The starting design was a 116-residue nanobody set against a largely helical surface of bovine LYRM7, an assembly factor for respiratory Complex III.

Target sequence: MGQAAKVLQLFKTLHRTRQQVFKNDARALEAARKKINEEFKCNKTETSPKKIEELIKIGSDVELILRTSVIQGIHTDHNTLKLVPRKDLLIENVPYCDAPTQKQ

Starting nanobody: QLQLVESGGGLVQAGGSMRLSCAASGSIADFEFGWHRQAPGKQRELVAAIYVDVAMNDDSVKGRFTISRDNTKNTVYLQMNSLKVEDTAVYYCARESDDGPNEFYWGQGTQVTVSS

Here is the predicted structure of the unmutated complex.
């Protein structure tokens, strides 16, 4: 699978995980959608294959944390799995997104 | 019921350009779309895909083809430049289905023929 295909697949997977994890929290669902889109837009002009692979790994680690940490946090509820939004997991360390986000 | 209608195919000389369109009967905003092609006697192969604003091209068409979309027209495009005889195929628009990641809705296809 080429590097561009890996980027698209990661982007789609992050959105699918967002939709599953935050399906019961409309604010978190929308905030995660914007954050994922902003991070990929911020890095869209990167052309170095090494840096792109690093970003793919970071995004994959974020996806895994999001998917596994929420599931582990609620598994104790009577064999019923309930996804609990973890808003702080959306603040991934992708340094220097260039645009100031609308404050307030 | 989703419908995908391709258009823009036809006969073109090698080195030429062509733009394919895929009109969808519903919103395209949150769905992955792809252009696939199938030459005679070959398996259907992915040419380009797009989800939201992230796109990819297969290496075989890198630098020559560009997938794009226009949400206000519910249309996905494939701009094909520097066409080669090897690009001759039926081109299909596909949308990933709600039923699973490997299920697709397909258009009927549009023939692209590149003459030398």
């Amino acid at each position: 699978m080429g590097q561009a295909a890996k980027v698209l697949q990661l982007f789609k997977t992050l959105h699918r995980t967002r939709q599953q994890v935050f399906k019961n929290d409309a604010r978190a669902l929308e905030a995660a959608r914007k954050k994922i889109n902003e991070e990929f837009k911020c890095n869209k002009t990167e052309t170095s294959p090494k840096k792109i692979e690093e970003l793919i790994k970071i995004g994959s680690d974020v996806e895994l944390i999001l998917r596994t940490s929420v599931i582990q946090g609620i598994h104790t509820d009577h064999n019923t799995l309930k996804l609990v939004p973890r808003k702080d997991l959306l603040i991934e360390n992708v340094p220097y997104c260039d645009a100031p986000t609308q404050k307030q | 019921q989703l419908q995908l209608v391709e258009s823009g195919g036809g006969l073109v000389q090698a080195g030429g350009s062509m733009r394919l369109s895929c009109a969808a009967s519903g919103s395209i905003a949150d769905f992955e779309f792809g252009w696939h092609r199938q030459a005679p006697g070959k398996q259907r192969e992915l040419v380009a895909a797009i989800y939201v604003d992230v796109a990819m091209n297969d290496d075989s068409v890198k630098g020559r083809f560009t997938i794009s979309r226009d949400n206000t027209k519910n249309t996905v495009y494939l701009q094909m430049n520097s066409l080669k005889v090897e690009d001759t195929a039926v081109y299909y628009c596909a949308r990933e289905s709600d039923d699973g990641p490997n299920e697709f809705y397909w258009g009927q296809g549009t023939q692209v023929t590149v003459s030398s």

Nothing was measured at the bench: the structures and all effects on binding were computed. Residues are numbered sequentially along each chain, not by an antibody scheme.

CDR2 supplied most of the packing, with Tyr51, Val52, Val54 and Met56 spread over a patch that included the target's Ala4, Leu8, Phe11 and Phe40. Alongside it, the binder's Glu32 in CDR1 and Glu96 in CDR3 made salt bridges to the target's Lys12, and Glu96 also reached its Arg16. Each round began from the best design so far, called the template.

## Round 1: V54F

The first edit enlarged Val54 in CDR2, which rested against the target's Phe11 and Phe40. Predicted binding was weaker, and the template stayed as it was. The ring kept both partners and added the target's Val7 and Leu8, but contacts shifted around it, and the binder's Val52 came off target Phe11. In these surroundings, making room for the ring may have cost more than the extra packing returned.

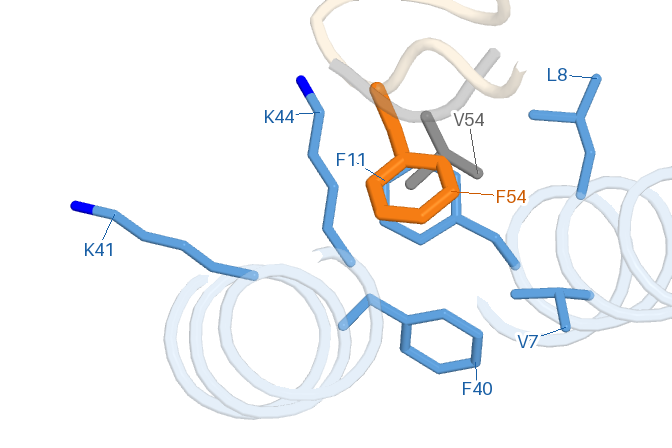
V54F, with the old side chain in gray, the new one in orange and target residues, including Val7, Leu8, Phe11 and Phe40, in blue. These views use one predicted model apiece and draw its polar contacts as dashes; the discussion ignores those that don't recur across predictions.

## Round 2: A55W

Next door in CDR2, Ala55 only grazed the target's Leu8. Replacing it with tryptophan left predicted binding about the same, and the edit was not kept. Even this large ring merely brushed the target's Leu8 and Lys44, suggesting that a side chain here had little to pack against.

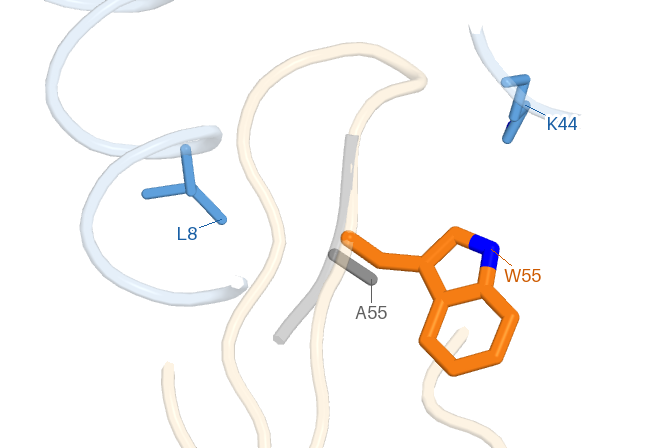
A55W beside the target's Leu8 and Lys44.

## Round 3: E32Q, Y51Q and E96T

One residue changed in each CDR. Glu32 had lain against the target's Leu8 and paired with its Lys12, Tyr51 had covered its Phe11, Lys12 and His15, and Glu96 had bridged its Lys12 and Arg16. The combination was predicted to be very harmful and was dropped. The nanobody could no longer be placed reliably. Removing both charges and an aromatic ring probably stripped away too much of the interface, though the share of each edit could not be separated.

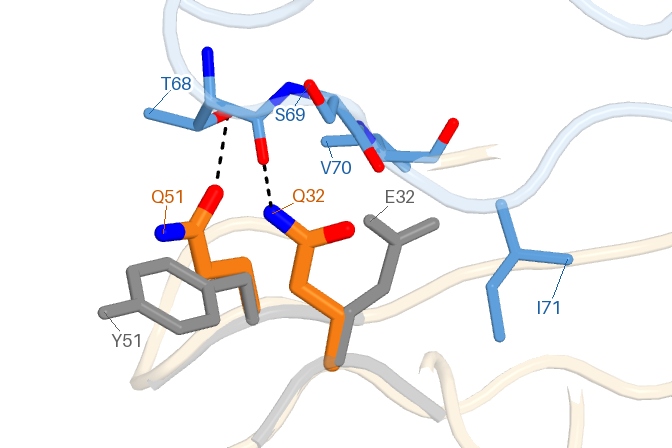
Y51Q and E32Q, with the old binder laid onto the new pose, near target Thr68, Ser69, Val70 and Ile71.

## Round 4: Y51E

Here Tyr51 changed alone, trading the CDR2 ring that lay across the target's Phe11, Lys12 and His15 for a carboxylate. Predicted binding was far weaker, so tyrosine stayed. An acid might look a reasonable partner for lysine and histidine, but no dependable pose emerged. The site probably needed the broad, flat surface of the ring.

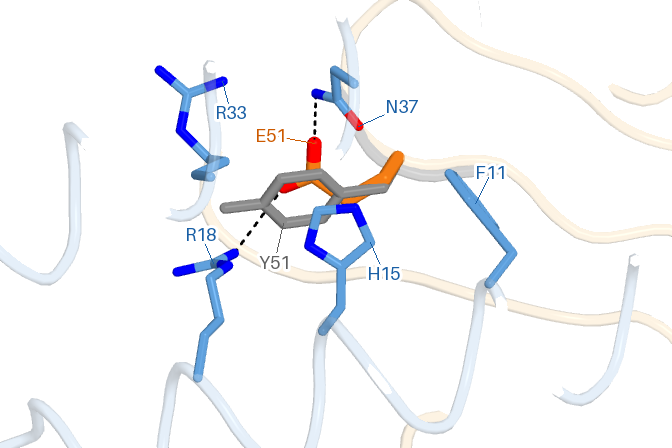
Y51E, with the old binder superposed on the new pose, among target residues including Phe11, His15 and Arg18.

## Round 5: E96W

Tryptophan replaced Glu96, the CDR3 partner of the target's Lys12 and Arg16. The variant was predicted to bind much more weakly and was set aside. Its pose was too uncertain for contacts to be read. A neutral indole cannot form salt bridges, which is the likely explanation, although its bulk may also have interfered.

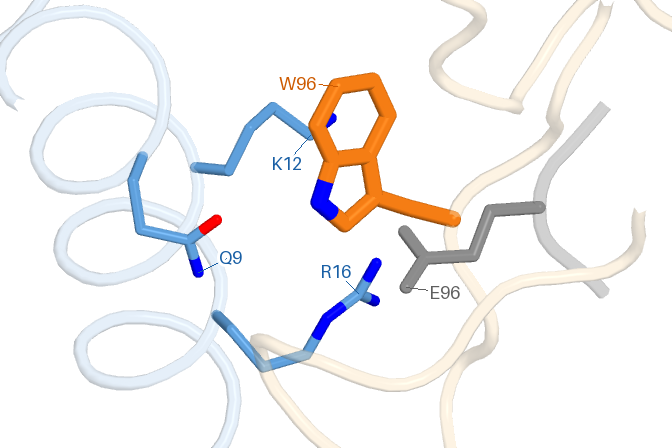
E96W with the target's Gln9, Lys12 and Arg16.

## Round 6: V54F, M56V and N57Y

These edits all fell in CDR2. Val54 had touched the target's Phe11 and Phe40, Met56 had lain along its Ala4, Ala5 and Leu8, and Asn57 had no lasting contact. Predicted binding was stronger, and this variant became the template.

Phe54 now met the target's Val7 as well as both phenylalanines, Val56 sat on its Met1, Ala4 and Leu8, and Tyr57 lightly touched its Met1 and Ala4. The binder's Val52 again left target Phe11. Since V54F alone had been predicted to be harmful, one or both of its companions evidently mattered. Perhaps a shorter residue at 56 let the ring settle more comfortably, but no variant isolated that effect.

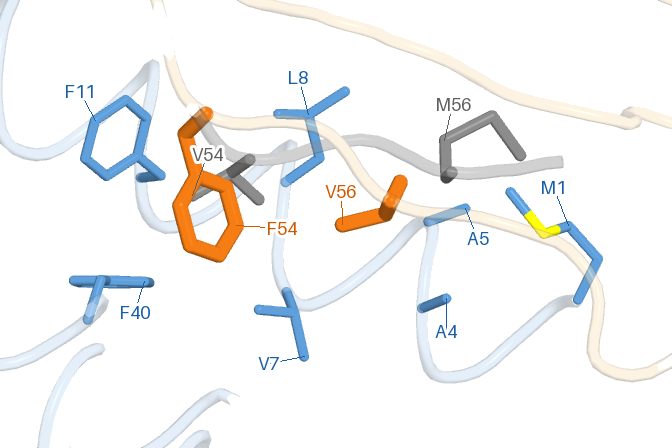
V54F and M56V with target residues including Met1, Ala4, Val7, Leu8, Phe11 and Phe40.

## Round 7: D30W, E32Y and F54Y

Two CDR1 acids became aromatic, and the CDR2 ring at 54 gained a hydroxyl. Asp30 had made a backbone hydrogen bond to the target's Arg16, Glu32 had engaged its Leu8 and Lys12, and Phe54 had contacted its Val7, Phe11 and Phe40. Together the edits made predicted binding far weaker, and none was carried forward. With no trustworthy pose to inspect, the loss of the charge at 32 was a plausible cause but only a guess.

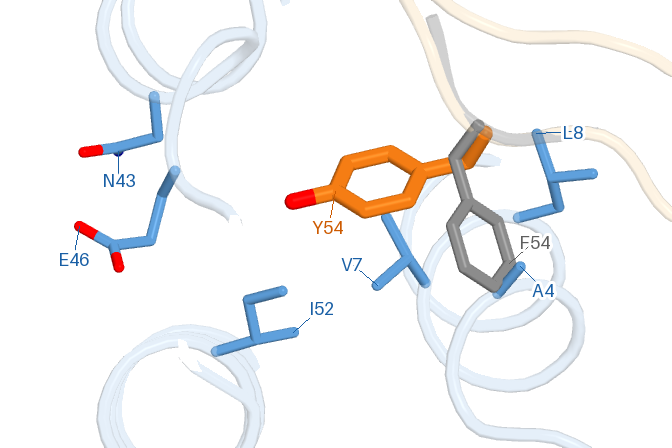
F54Y, with the old binder laid onto the new pose, near target residues including Ala4, Val7 and Leu8.

## Round 8: Y51Q, F54M and D58M

In the template's CDR2, Tyr51 covered the target's Leu8, Phe11, Lys12 and His15, Phe54 met its Val7, Phe11 and Phe40, and Asp58 leaned on its Met1. Changing all three was predicted to be severely harmful, and the template was retained. The binder found no convincing placement. Both rings against target Phe11 had gone, and round 4 suggested that losing Tyr51 might have been enough by itself.

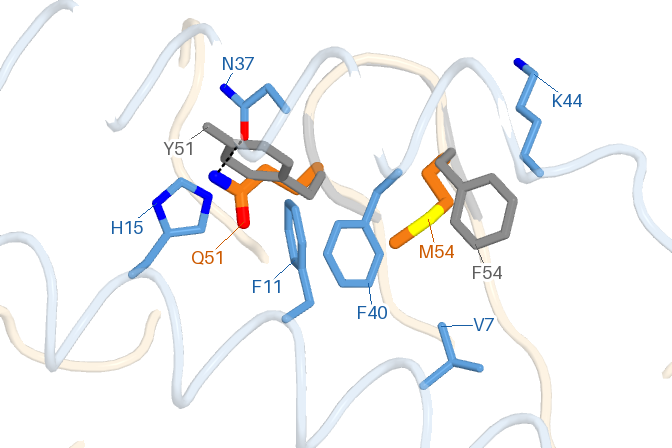
Y51Q and F54M, with the old binder overlaid on the new pose, beside target residues including Phe11, His15 and Phe40.

## Round 9: G100D

Gly100 in CDR3, which had no persistent contact with the target, became aspartate. The edit was predicted to be helpful and joined the template. Asp100 made no persistent contact either, so the contacts did not explain the gain. An added negative charge may have suited the basic target surface at a distance, or replacing glycine may have steadied the loop.

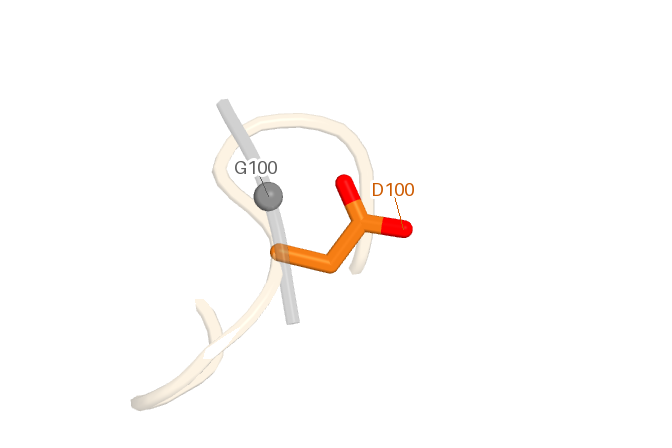
G100D, with no target residue close enough to be drawn.

## Round 10: F54L

Leucine took the place of Phe54, whose ring lay against the target's Val7, Phe11 and Phe40. Predicted binding weakened, and phenylalanine was kept. Leu54 reached only the target's Leu8 and Phe11. The binder's Leu46 and Asp58 also let go of target Met1, though its Asp30 gained a hydrogen bond to target Gln19. Leucine was hydrophobic enough, but apparently too small to span the patch.

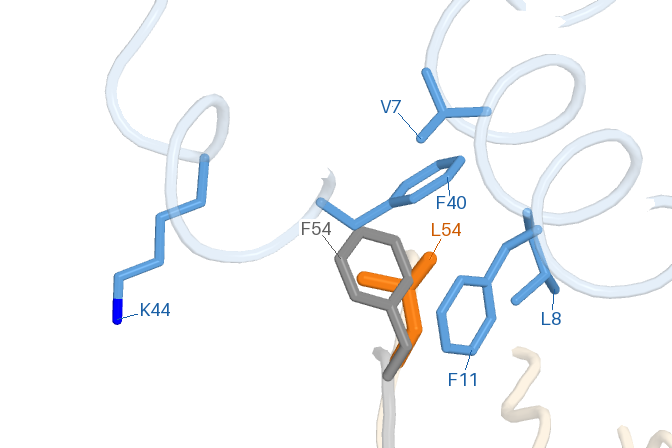
F54L among the target's Val7, Leu8, Phe11, Phe40 and Lys44.

## Round 11: V56I

This edit added a single carbon to Val56, the CDR2 residue resting on the target's Met1, Ala4 and Leu8. It was predicted to be harmful and was not adopted. Ile56 touched the target's Ala4, Ala5 and Leu8, just as the original methionine had. The binder's Asp58 lost its packing and hydrogen bond with target Met1, and its Tyr51 lost target Leu8. A side chain larger than valine seemed to nudge the loop out of position.

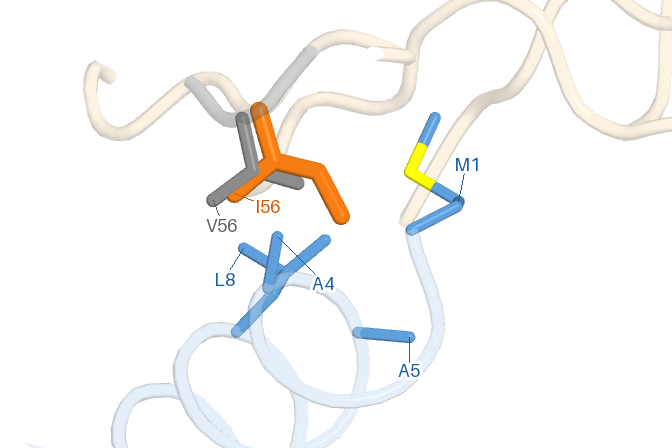
V56I beside the target's Met1, Ala4, Ala5 and Leu8.

## Round 12: F54M

Phe54, still on the target's Val7, Phe11 and Phe40, was exchanged for methionine alone. The result was weaker predicted binding, leaving the template unchanged. Met54 kept those partners and added target Leu8, but the binder's Glu32 slipped off that leucine and its Asp58 lost the hydrogen bond to the backbone of target Met1. A flexible chain probably filled the space less firmly than a rigid ring.

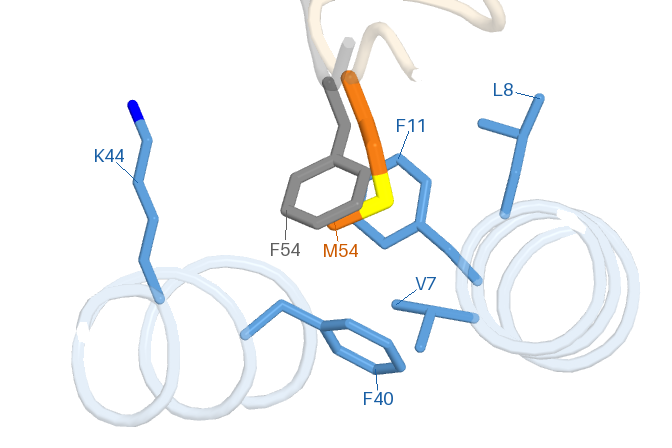
F54M with target Val7, Leu8, Phe11, Phe40 and Lys44.

## Round 13: E32Y

In CDR1, Glu32 lay against the target's Leu8 and formed a salt bridge with its Lys12. With tyrosine there, predicted binding was much weaker, so glutamate remained. Tyr32 still touched target Leu8 and reached Gln9 beside it, but the bridge was gone, and a new one between the binder's Asp30 and target Arg16 did not compensate. Charge therefore appeared to be the main contribution of this position.

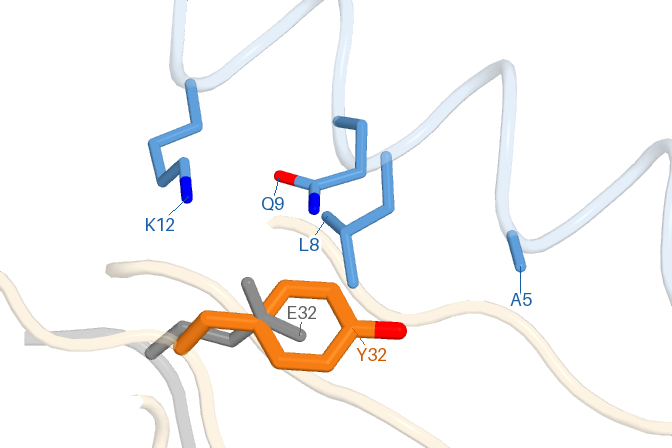
E32Y near the target's Ala5, Leu8, Gln9 and Lys12.

## Round 14: F54Y

The only change was a hydroxyl on Phe54, the ring contacting the target's Val7, Phe11 and Phe40. Predicted binding was slightly stronger, and Tyr54 entered the template. It held the same partners and extended to the target's Leu8 and Lys44, while the binder's Asp58 gave up its hydrogen bond to target Met1. The modest gain plausibly came from keeping the ring and lengthening its reach. With round 13, this pointed to the CDR1 edits as the trouble in round 7.

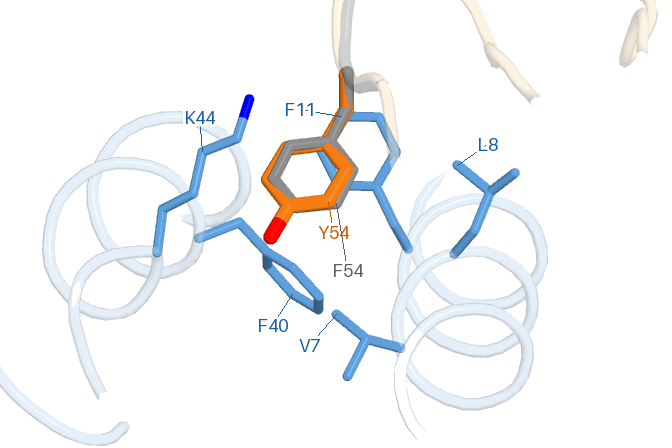
F54Y among target Val7, Leu8, Phe11, Phe40 and Lys44.

## Round 15: F31Y, Y54L and S97D

Phe31 in CDR1 only skimmed the target's Arg16, Tyr54 spanned its Val7, Leu8, Phe11, Phe40 and Lys44, and Ser97 in CDR3 had no stable contact. The three edits together were predicted to be harmful and were discarded. Tyr31 and Asp97 engaged the target no more than their predecessors, whereas Leu54 lost target Val7 and Lys44. Given round 10, the missing ring was the likeliest cause, though an effect of S97D could not be excluded.

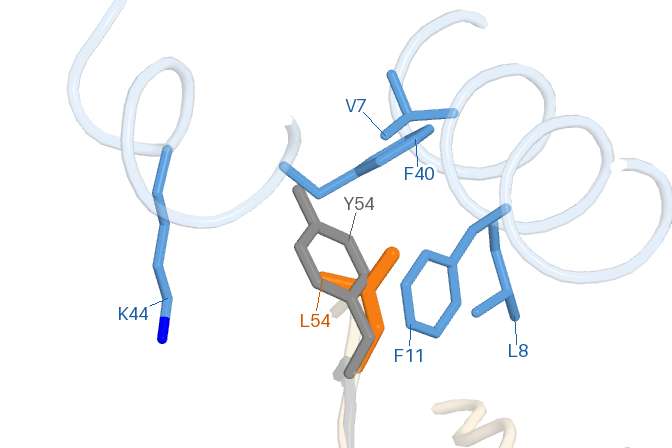
Y54L beside the target's Val7, Leu8, Phe11, Phe40 and Lys44.

## Round 16: F31Y

Phe31, with its glancing contact to target Arg16, now changed to tyrosine by itself. The edit was predicted to be harmless but brought no clear gain, and it was left out. Tyr31 touched the arginine just as lightly, so the hydroxyl seemed to have found no useful partner.

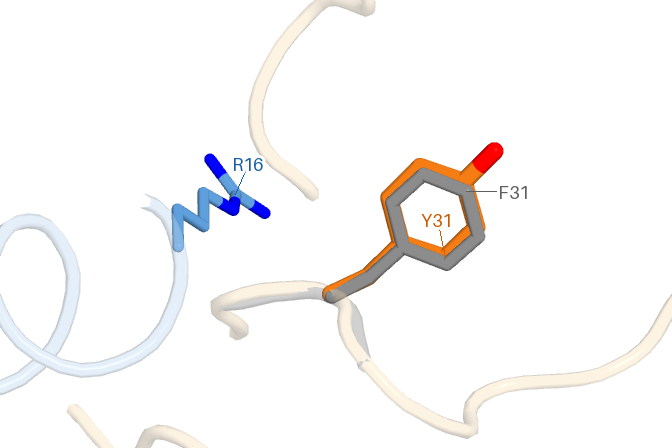
F31Y next to the target's Arg16.

## Round 17: F31Y, F33A and Y54F

The same edit at Phe31, beside target Arg16, was combined with two others. Phe33 in CDR1, which had no sustained target contact, was cut to alanine, and Tyr54 lost its hydroxyl at the target's Val7, Leu8, Phe11, Phe40 and Lys44. Predicted binding was weaker, and the template stood.

Phe54 no longer reached target Leu8 or Lys44. The binder's Leu46, Val56 and Asp58 stopped packing against target Met1, although Asp58 regained its hydrogen bond there. Undoing round 14 probably cost a little, and Phe33 may have supported the binder's loops from within, but F33A was never tried alone.

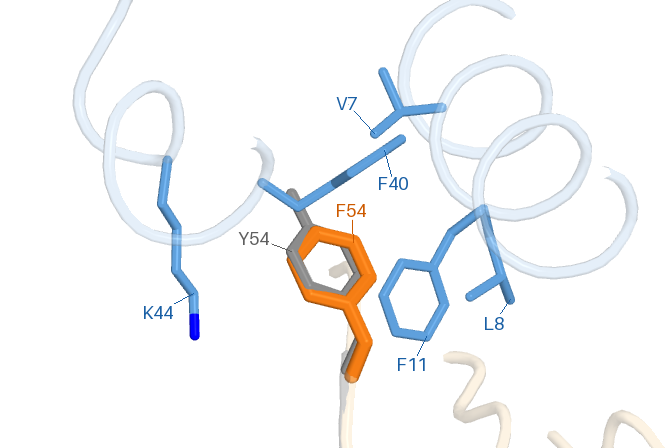
Y54F with the target's Val7, Leu8, Phe11, Phe40 and Lys44.

## The best design and what the target wants

The best design was the template from round 14, differing from the start by V54Y, M56V, N57Y and G100D. Its predicted binding was far stronger than that of the starting nanobody, and its interface was modelled with moderate confidence.

Final nanobody: QLQLVESGGGLVQAGGSMRLSCAASGSIADFEFGWHRQAPGKQRELVAAIYVDYAVYDDSVKGRFTISRDNTKNTVYLQMNSLKVEDTAVYYCARESDDDPNEFYWGQGTQVTVSS

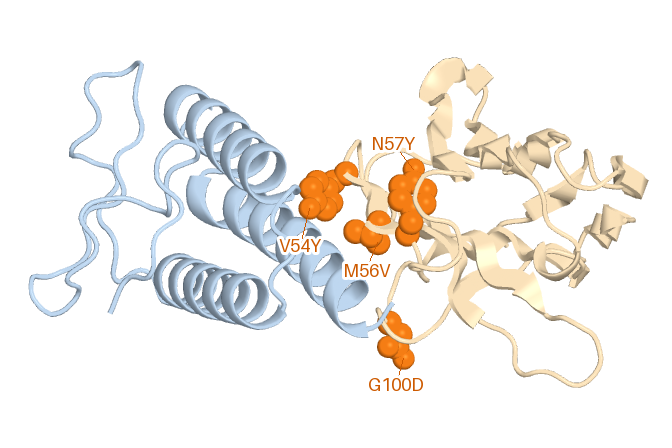
The whole final complex, with the target in pale blue, the binder in pale orange and the side chains that differ from the start as orange spheres.

The predictions favored a binder that combined aromatic packing around the target's Phe11 with acids facing its Lys12 and Arg16. On the binder, that meant tyrosine at 51 and glutamate at 32 and 96, since every variant that replaced any of them was predicted to bind far more weakly. With Val56 and Tyr57 in place, position 54 did best with an aromatic ring, tyrosine slightly ahead of phenylalanine. Position 56 favored compact valine against the target's N-terminal end, and aspartate was preferred to glycine at 100 despite making no steady contact.

The predictions argued against trading the salt bridges for aromatic bulk, replacing the ring at 54 with leucine or methionine, or enlarging Val56 to isoleucine. Larger side chains at the peripheral positions 31 and 55 offered no clear benefit. The neighbouring CDR2 positions were best judged together, because phenylalanine at 54 was predicted to be harmful alone yet belonged to a helpful set once 56 and 57 changed with it.